The target was a NUDIX domain-containing protein from Alphaproteobacteria. Its site combined a hydrophobic helical face, the exposed edge of a strand and neighbouring loops bearing phenylalanines.

Target sequence: MTERSPGGASGSPARSSDPRLDRETPLHPGTGSAAIIIVDGEYLLQLRDDKHGIFFPGHWGCFGGASDPGESPEQTLVRELGEELGLAPDPSRVRYFTAMEFDLTFAGLAPIRRYFYEVAIDPAVHAKLHLDEGAAMRLFGPEAILTASEPMTPYDGFALWLHINAKRLR

Starting minibinder, 79 residues: MLTKEEKEKLIKFLKKFFKDFDFDDYDFSILSDEELKKVLRTHIKEFFKLLNKAKKDPEKFRKYANKYGVDADLLLEIF

Backbone model:
Amino acid sequence: MTERSPGGASGSPARSSDPRLDRETPLHPGTGSAAIIIVDGEYLLQLRDDKHGIFFPGHWGCFGGASDPGESPEQTLVRELGEELGLAPDPSRVRYFTAMEFDLTFAGLAPIRRYFYEVAIDPAVHAKLHLDEGAAMRLFGPEAILTASEPMTPYDGFALWLHINAKRLR
Amino acid sequence: MLTKEEKEKLIKFLKKFFKDFDFDDYDFSILSDEELKKVLRTHIKEFFKLLNKAKKDPEKFRKYANKYGVDADLLLEIF
């Protein structure tokens, strides 16, 4: 066996994309997808709105979001890219990278699972995108990410760090 | 500087905190001490800062660190 499929696609209800977790309402494990979007060796990232009540406001991160009920991780990815960027990714340029589960149990919270996909797009495609969610988008070179020159969400920041270093660490 | 045992415990902690289903393919032992400390500071410390605001329970932090075989004081020294 040479290629790993993402696990079962059956997701919890829509609240899994909301980072403001109500401690009095139990959460089901969140499942979501994130796009490591690559344009000529740089990473296209989203600046989260700098507003009260969202998870890591004012931080850069990957495009993506929580799964809707019944979605596979890849279906989640395609839907979120359409909603956030107007991007319909070429399926031949989408590749599973990794899945991470973030252990928040010390805080009484369910783990959060996030599936990361490489999404390669040409500069011409990038030039036509429009941002429909978030405050801004920007291309980051690997060095800017590795030096933490801008605040990034720690989960997407770690996934990007891993992607940049993957050949060296494997 | 990190002892060999401390470095091994921090790598084990990193792997359990960011439970990646592909981690067996990666060799984190090749990271320098400074690279490993930077990964922990950049990506794990910020999670604890957010959750500490929400939970305010330093005893839970110590129990969590010890559960994963790493000394809480070592993590706090790095953070």

Nothing was measured in the lab: structures were predicted, and every effect was judged by computation.

Initially, binder residues 19–22 ran along the target strand from Y96 to E101. Binder Y26, F28, V39 and H43 covered the target's helical face around F158, W161, L162 and L169, while binder L51 and Y64 met target F106. Each design was built on and compared with the best so far, called the reference.

Design 1, Y26I/Y64D, was predicted to be neutral and was not kept. Binder I26 still touched target A166 and L169, but lost the tyrosine's contacts with L162 and R170. Binder D64 stayed against target F106 without hydrogen bonding to the D103 backbone. The pose shifted, and new contacts from binder F17 may have offset these losses.

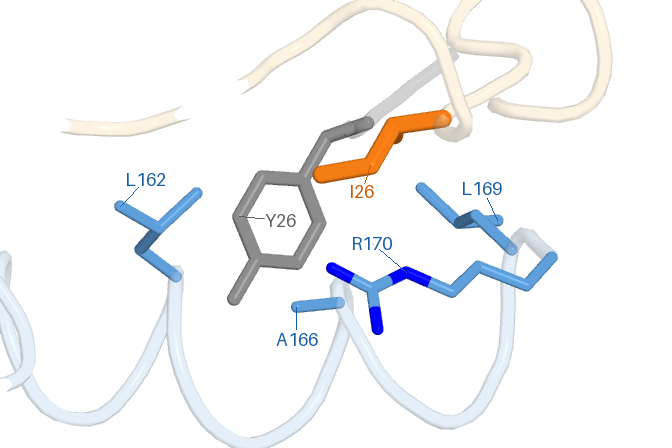
Y26I near target L162, A166, L169 and R170, with the old binder overlaid on the new pose (old side chain gray, new orange, target residues blue). Each close-up shows one of several predicted models, with close polar atoms joined by dashes; the text counts only contacts that most of the models share.

Design 2, D20S/F21E, scored above the start and became the reference. Binder S20 preserved the contacts with target T98 and M100 and added a hydrogen bond to the A99 backbone. Binder F21 had lain against target R113 and bonded to A99 through its backbone, whereas E21 formed salt bridges with target R23 and R113. A small hydroxyl plausibly suited the strand edge, and a carboxylate the arginines, but neither replacement was tested alone.

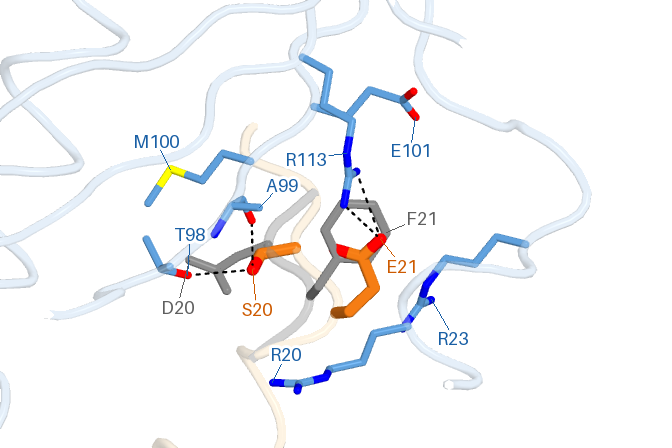
D20S/F21E with target R23, T98, A99, M100 and R113.

With F17I/Y26R/F28I, design 3, the modelled interface deteriorated sharply. Binder F28 had spanned target W161, L162 and L169, but I28 reached only L169. Binder R26 gained a hydrogen bond to the target A166 backbone while leaving L162. Removing both rings from this hydrophobic face probably outweighed the new contacts of binder I17 with target F102 and D103.

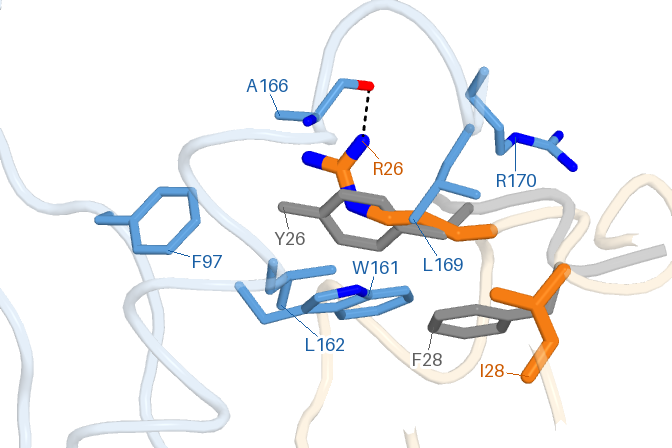
Y26R/F28I beside target W161, L162, A166, L169 and R170.

Design 4, F17M/D22I, scored level with the reference, which stayed in place. Binder I22 exchanged the aspartate's hydrogen bonds to target Y96, T98 and A99 for packing against F97, T98 and R170. Binder M17 made a backbone hydrogen bond with target D103. The gains and losses apparently balanced.

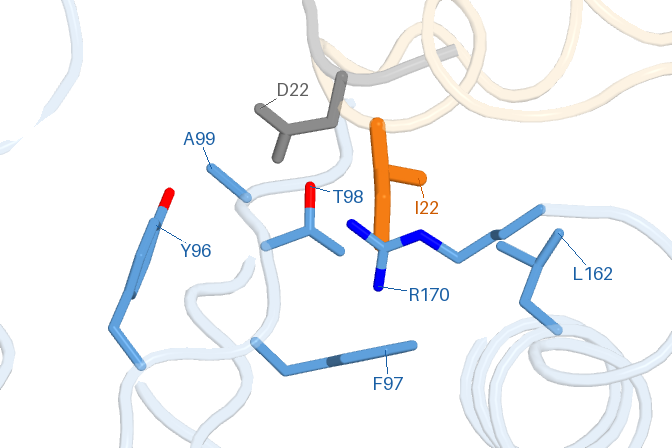
D22I among target Y96, F97, T98, A99 and R170.

Design 5, L50Q/L51F/Y64I, was predicted to be beneficial and was carried forward as the reference. Where binder L51 had touched only target F106, F51 also reached A107 and L109. Binder L50 had merely grazed target F106, whereas Q50 rested against target F56. Binder I64 retained the contact with target F106. Broader coverage of these nonpolar loops was a likely reason, although the credit belonged to the set.

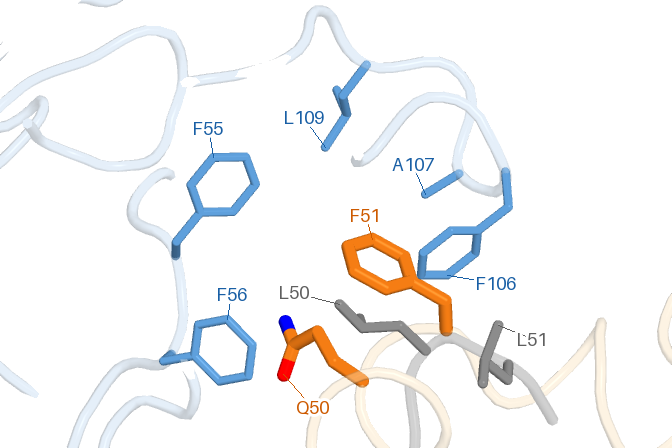
L50Q/L51F near target F56, F106, A107 and L109, with the old binder overlaid on the new pose.

Design 6, K19V/Y26I/V39I, scored below this new reference. Binder V19 kept the backbone hydrogen bond to target E101 but could not form the lysine's salt bridge. Binder I26 lost the hydrogen bond to target R170, and nearby binder F28 came away from target L162 and L169. Binder I39 met target F158 and W161 as valine had. Both polar links had also vanished in neutral design 1, so the disturbed packing may have contributed.

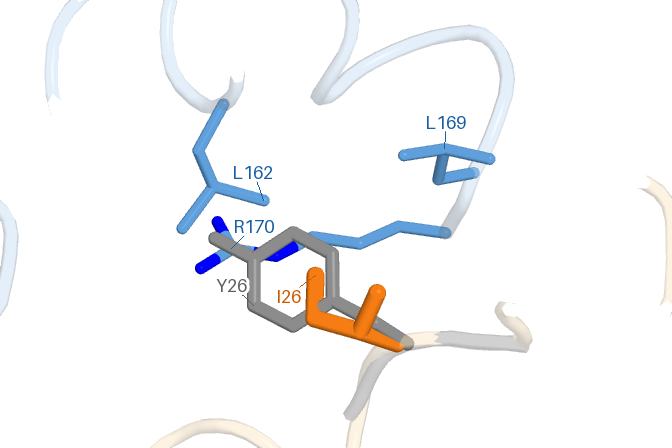
Y26I beside target L162, L169 and R170, with the old binder overlaid on the new pose.

Y26R/F47I, design 7, was expected to hurt. Binder R26 bonded to the target A166 backbone but lacked the tyrosine's contacts with R170. Binder I47 kept target P154 while trading F56, L104 and Y155 for F102 and F106. Binder D22 also lost hydrogen bonds to the target strand. Both designs containing Y26R had fared poorly, suggesting that arginine was an inadequate substitute for the ring, though neither isolated it.

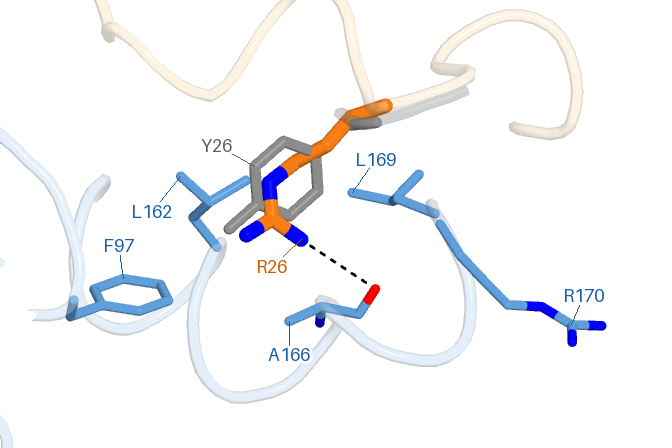
Y26R with target F97, L162, A166, L169 and R170.

Design 8, F17V/I44V/F47M, left the modelled interface about as good as before and was not adopted. Binder V17 lost the phenylalanine's contact with target F106, and binder position 44 had no consistent partner with either side chain. Binder M47 held target L104 and P154 while releasing F56 and Y155, so a flexible hydrophobic chain seemed sufficient there.

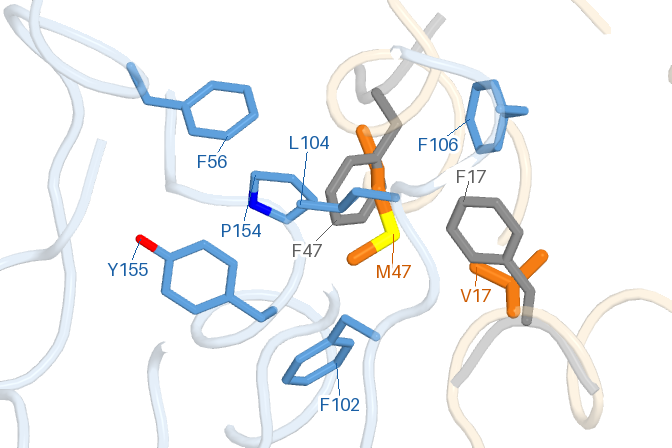
F17V/F47M near target F56, L104, F106, P154 and Y155.

Design 9, F17V/F47M, was likewise predicted to be neutral. Binder V17 gave up packing against target F106 and made a backbone hydrogen bond with D103, while binder M47 lay against target L104, F106 and P154. The similar result without I44V suggested that this replacement had mattered little.

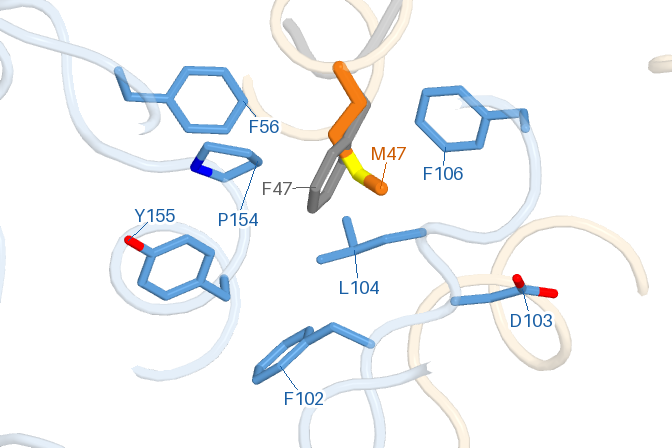
F47M among target F56, L104, F106, P154 and Y155.

In design 10, S20A/I30V/E35K, the modelled interface deteriorated. Without a hydroxyl, binder A20 touched target M100 but lost the hydrogen bonds to T98 and A99. The shorter binder V30 scarcely reached target R168 and L169. Binder K35 put a positive charge beside target R168, where glutamate had formed a salt bridge. Any of these could have contributed.

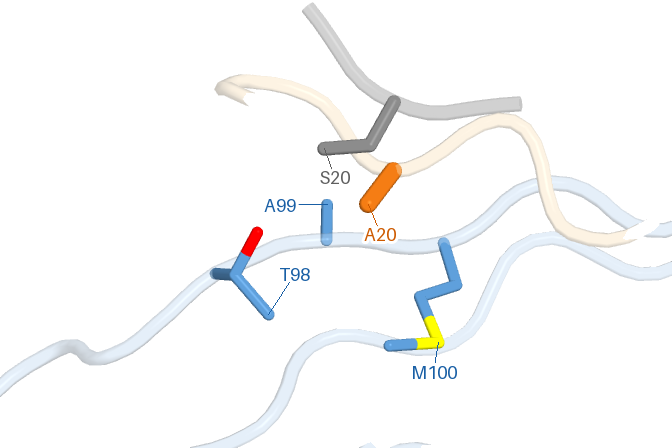
S20A beside target T98, A99 and M100.

Design 11, V39I/Q50K/F51I, scored about the same as the reference and was set aside. Binder I39 preserved the packing against target F158 and W161, as did binder K50 against target F56. Binder I51 lost target L109 but still covered F106 and A107, implying that this position did not require a ring.

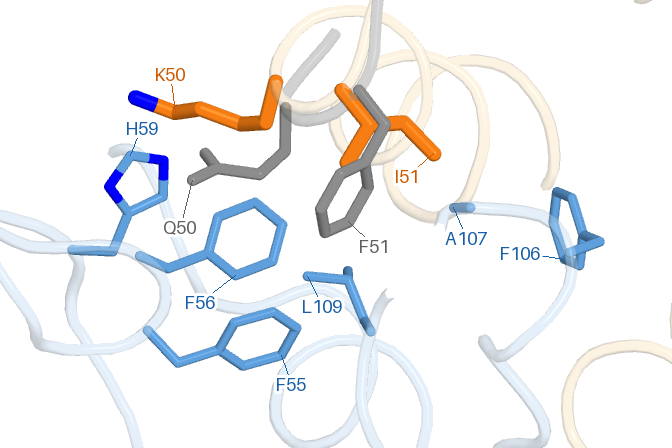
Q50K/F51I with target F56, F106, A107 and L109.

Design 12, S20D/E21V/Q50L, was predicted to be strongly deleterious. Binder V21 bonded to the target A99 backbone but gave up the salt bridge to R113. Binder D20 took over that bridge, yet sat near the like charge of target E101, and the hydrogen bonds from binder positions 20 and 22 to the strand disappeared. Binder L50 still touched target F56. Since D20 and L50 were both present at the start, the damage probably reflected how this combination rearranged the loop.

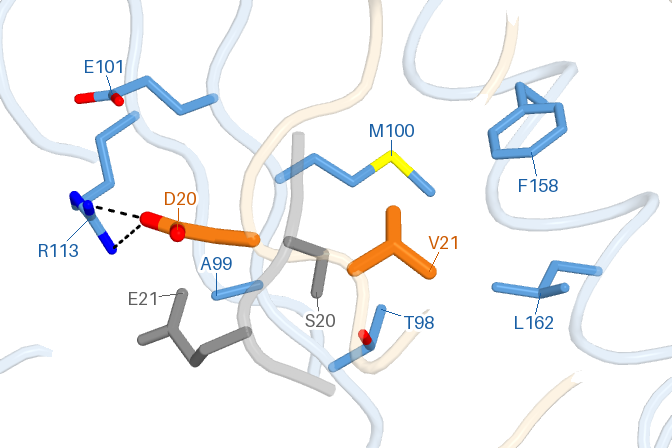
S20D/E21V near target T98, A99, M100, E101 and R113.

F47M/R62K, design 13, was expected to make little difference. Binder position 62 had no persistent target contact before or after. Binder M47 again retained target L104 and P154 without F56 or Y155, supporting methionine as a workable alternative with no evident advantage.

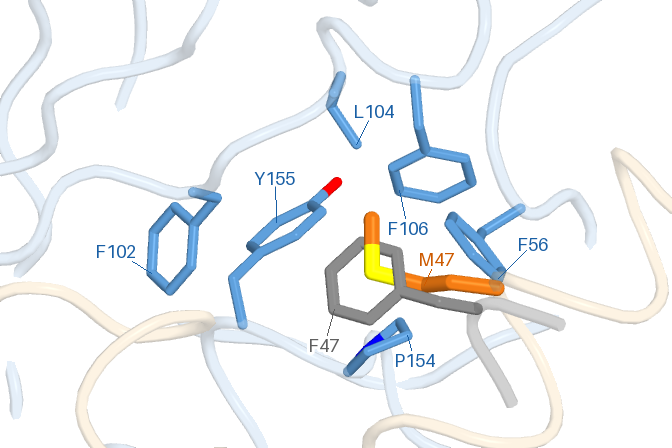
F47M with target F56, L104, P154 and Y155.

Design 14, L14A/F17Y/F51Y, scored below the reference. Binder A14 no longer reached target F158, and binder Y17 left target F106. Binder Y51 retained target F106 but lost A107 and L109. Reduced hydrophobic coverage was a plausible cause, though the shortened leucine and the added hydroxyls could not be judged separately.

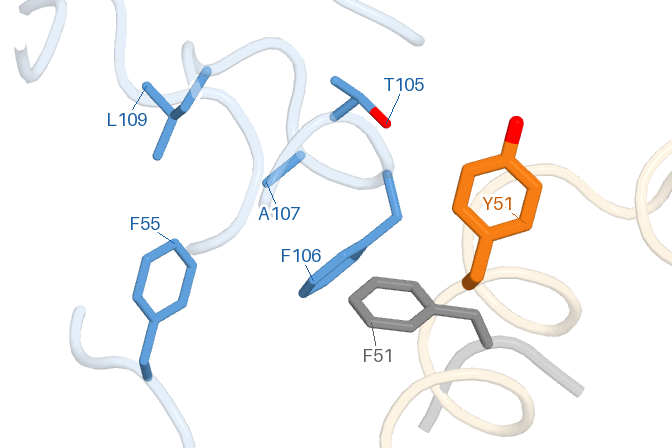
F51Y beside target T105, F106, A107 and L109.

Design 15, F17V/K55F, was predicted to be neutral. Binder V17 again exchanged packing against target F106 for a backbone hydrogen bond with D103. Neither lysine nor phenylalanine at binder position 55 engaged the target consistently.

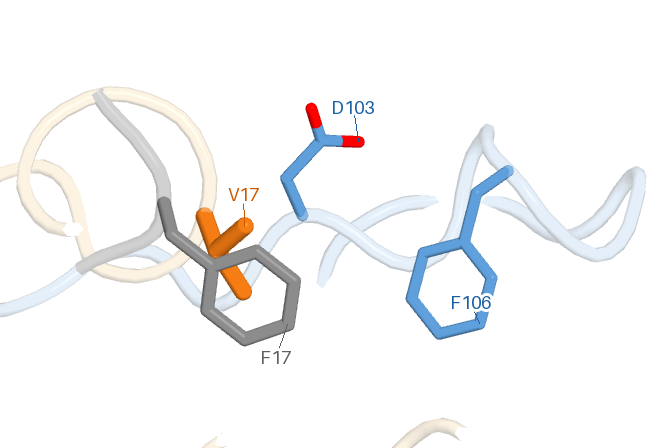
F17V near target D103 and F106.

The best overall was design 5, carrying D20S/F21E/L50Q/L51F/Y64I. It scored far above the start, and its interface was predicted with confidence.

Final sequence: MLTKEEKEKLIKFLKKFFKSEDFDDYDFSILSDEELKKVLRTHIKEFFKQFNKAKKDPEKFRKIANKYGVDADLLLEIF

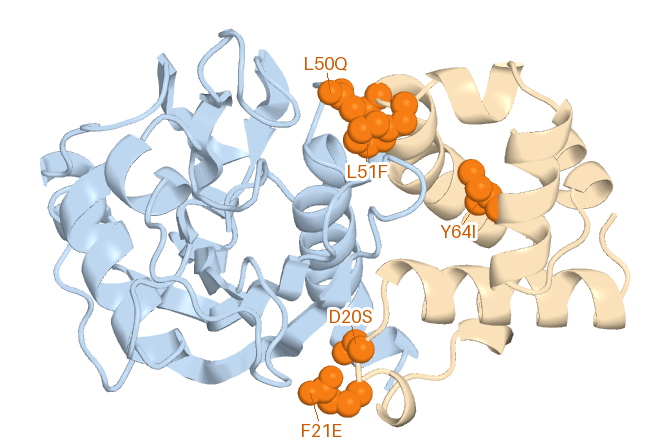
The final complex, with the target pale blue, the binder pale orange and side chains that differ from the start as orange spheres.

Along the target strand, the predictions favored a polar binder loop: S20 and D22 hydrogen bonding around target T98 and A99, K19 beside target E101, and an acidic E21 facing target R113. The S20/E21 pair had the clearest support, while position 22 also tolerated isoleucine.

On the target's helical face, they favored hydrophobic bulk at binder positions 14 and 39, rings at 26 and 28, and an acid at 35 opposite target R168. Against the target's nonpolar loops and P154, they favored phenylalanine or methionine at binder position 47 and phenylalanine or isoleucine at 51, accompanied by I64 and glutamine or lysine at 50.

The changes to avoid, all inferred from combined replacements, were removing the binder's S20/E21 pair, reversing the charge at 35, shrinking L14 or F28, and placing arginine at 26 or tyrosine at 51.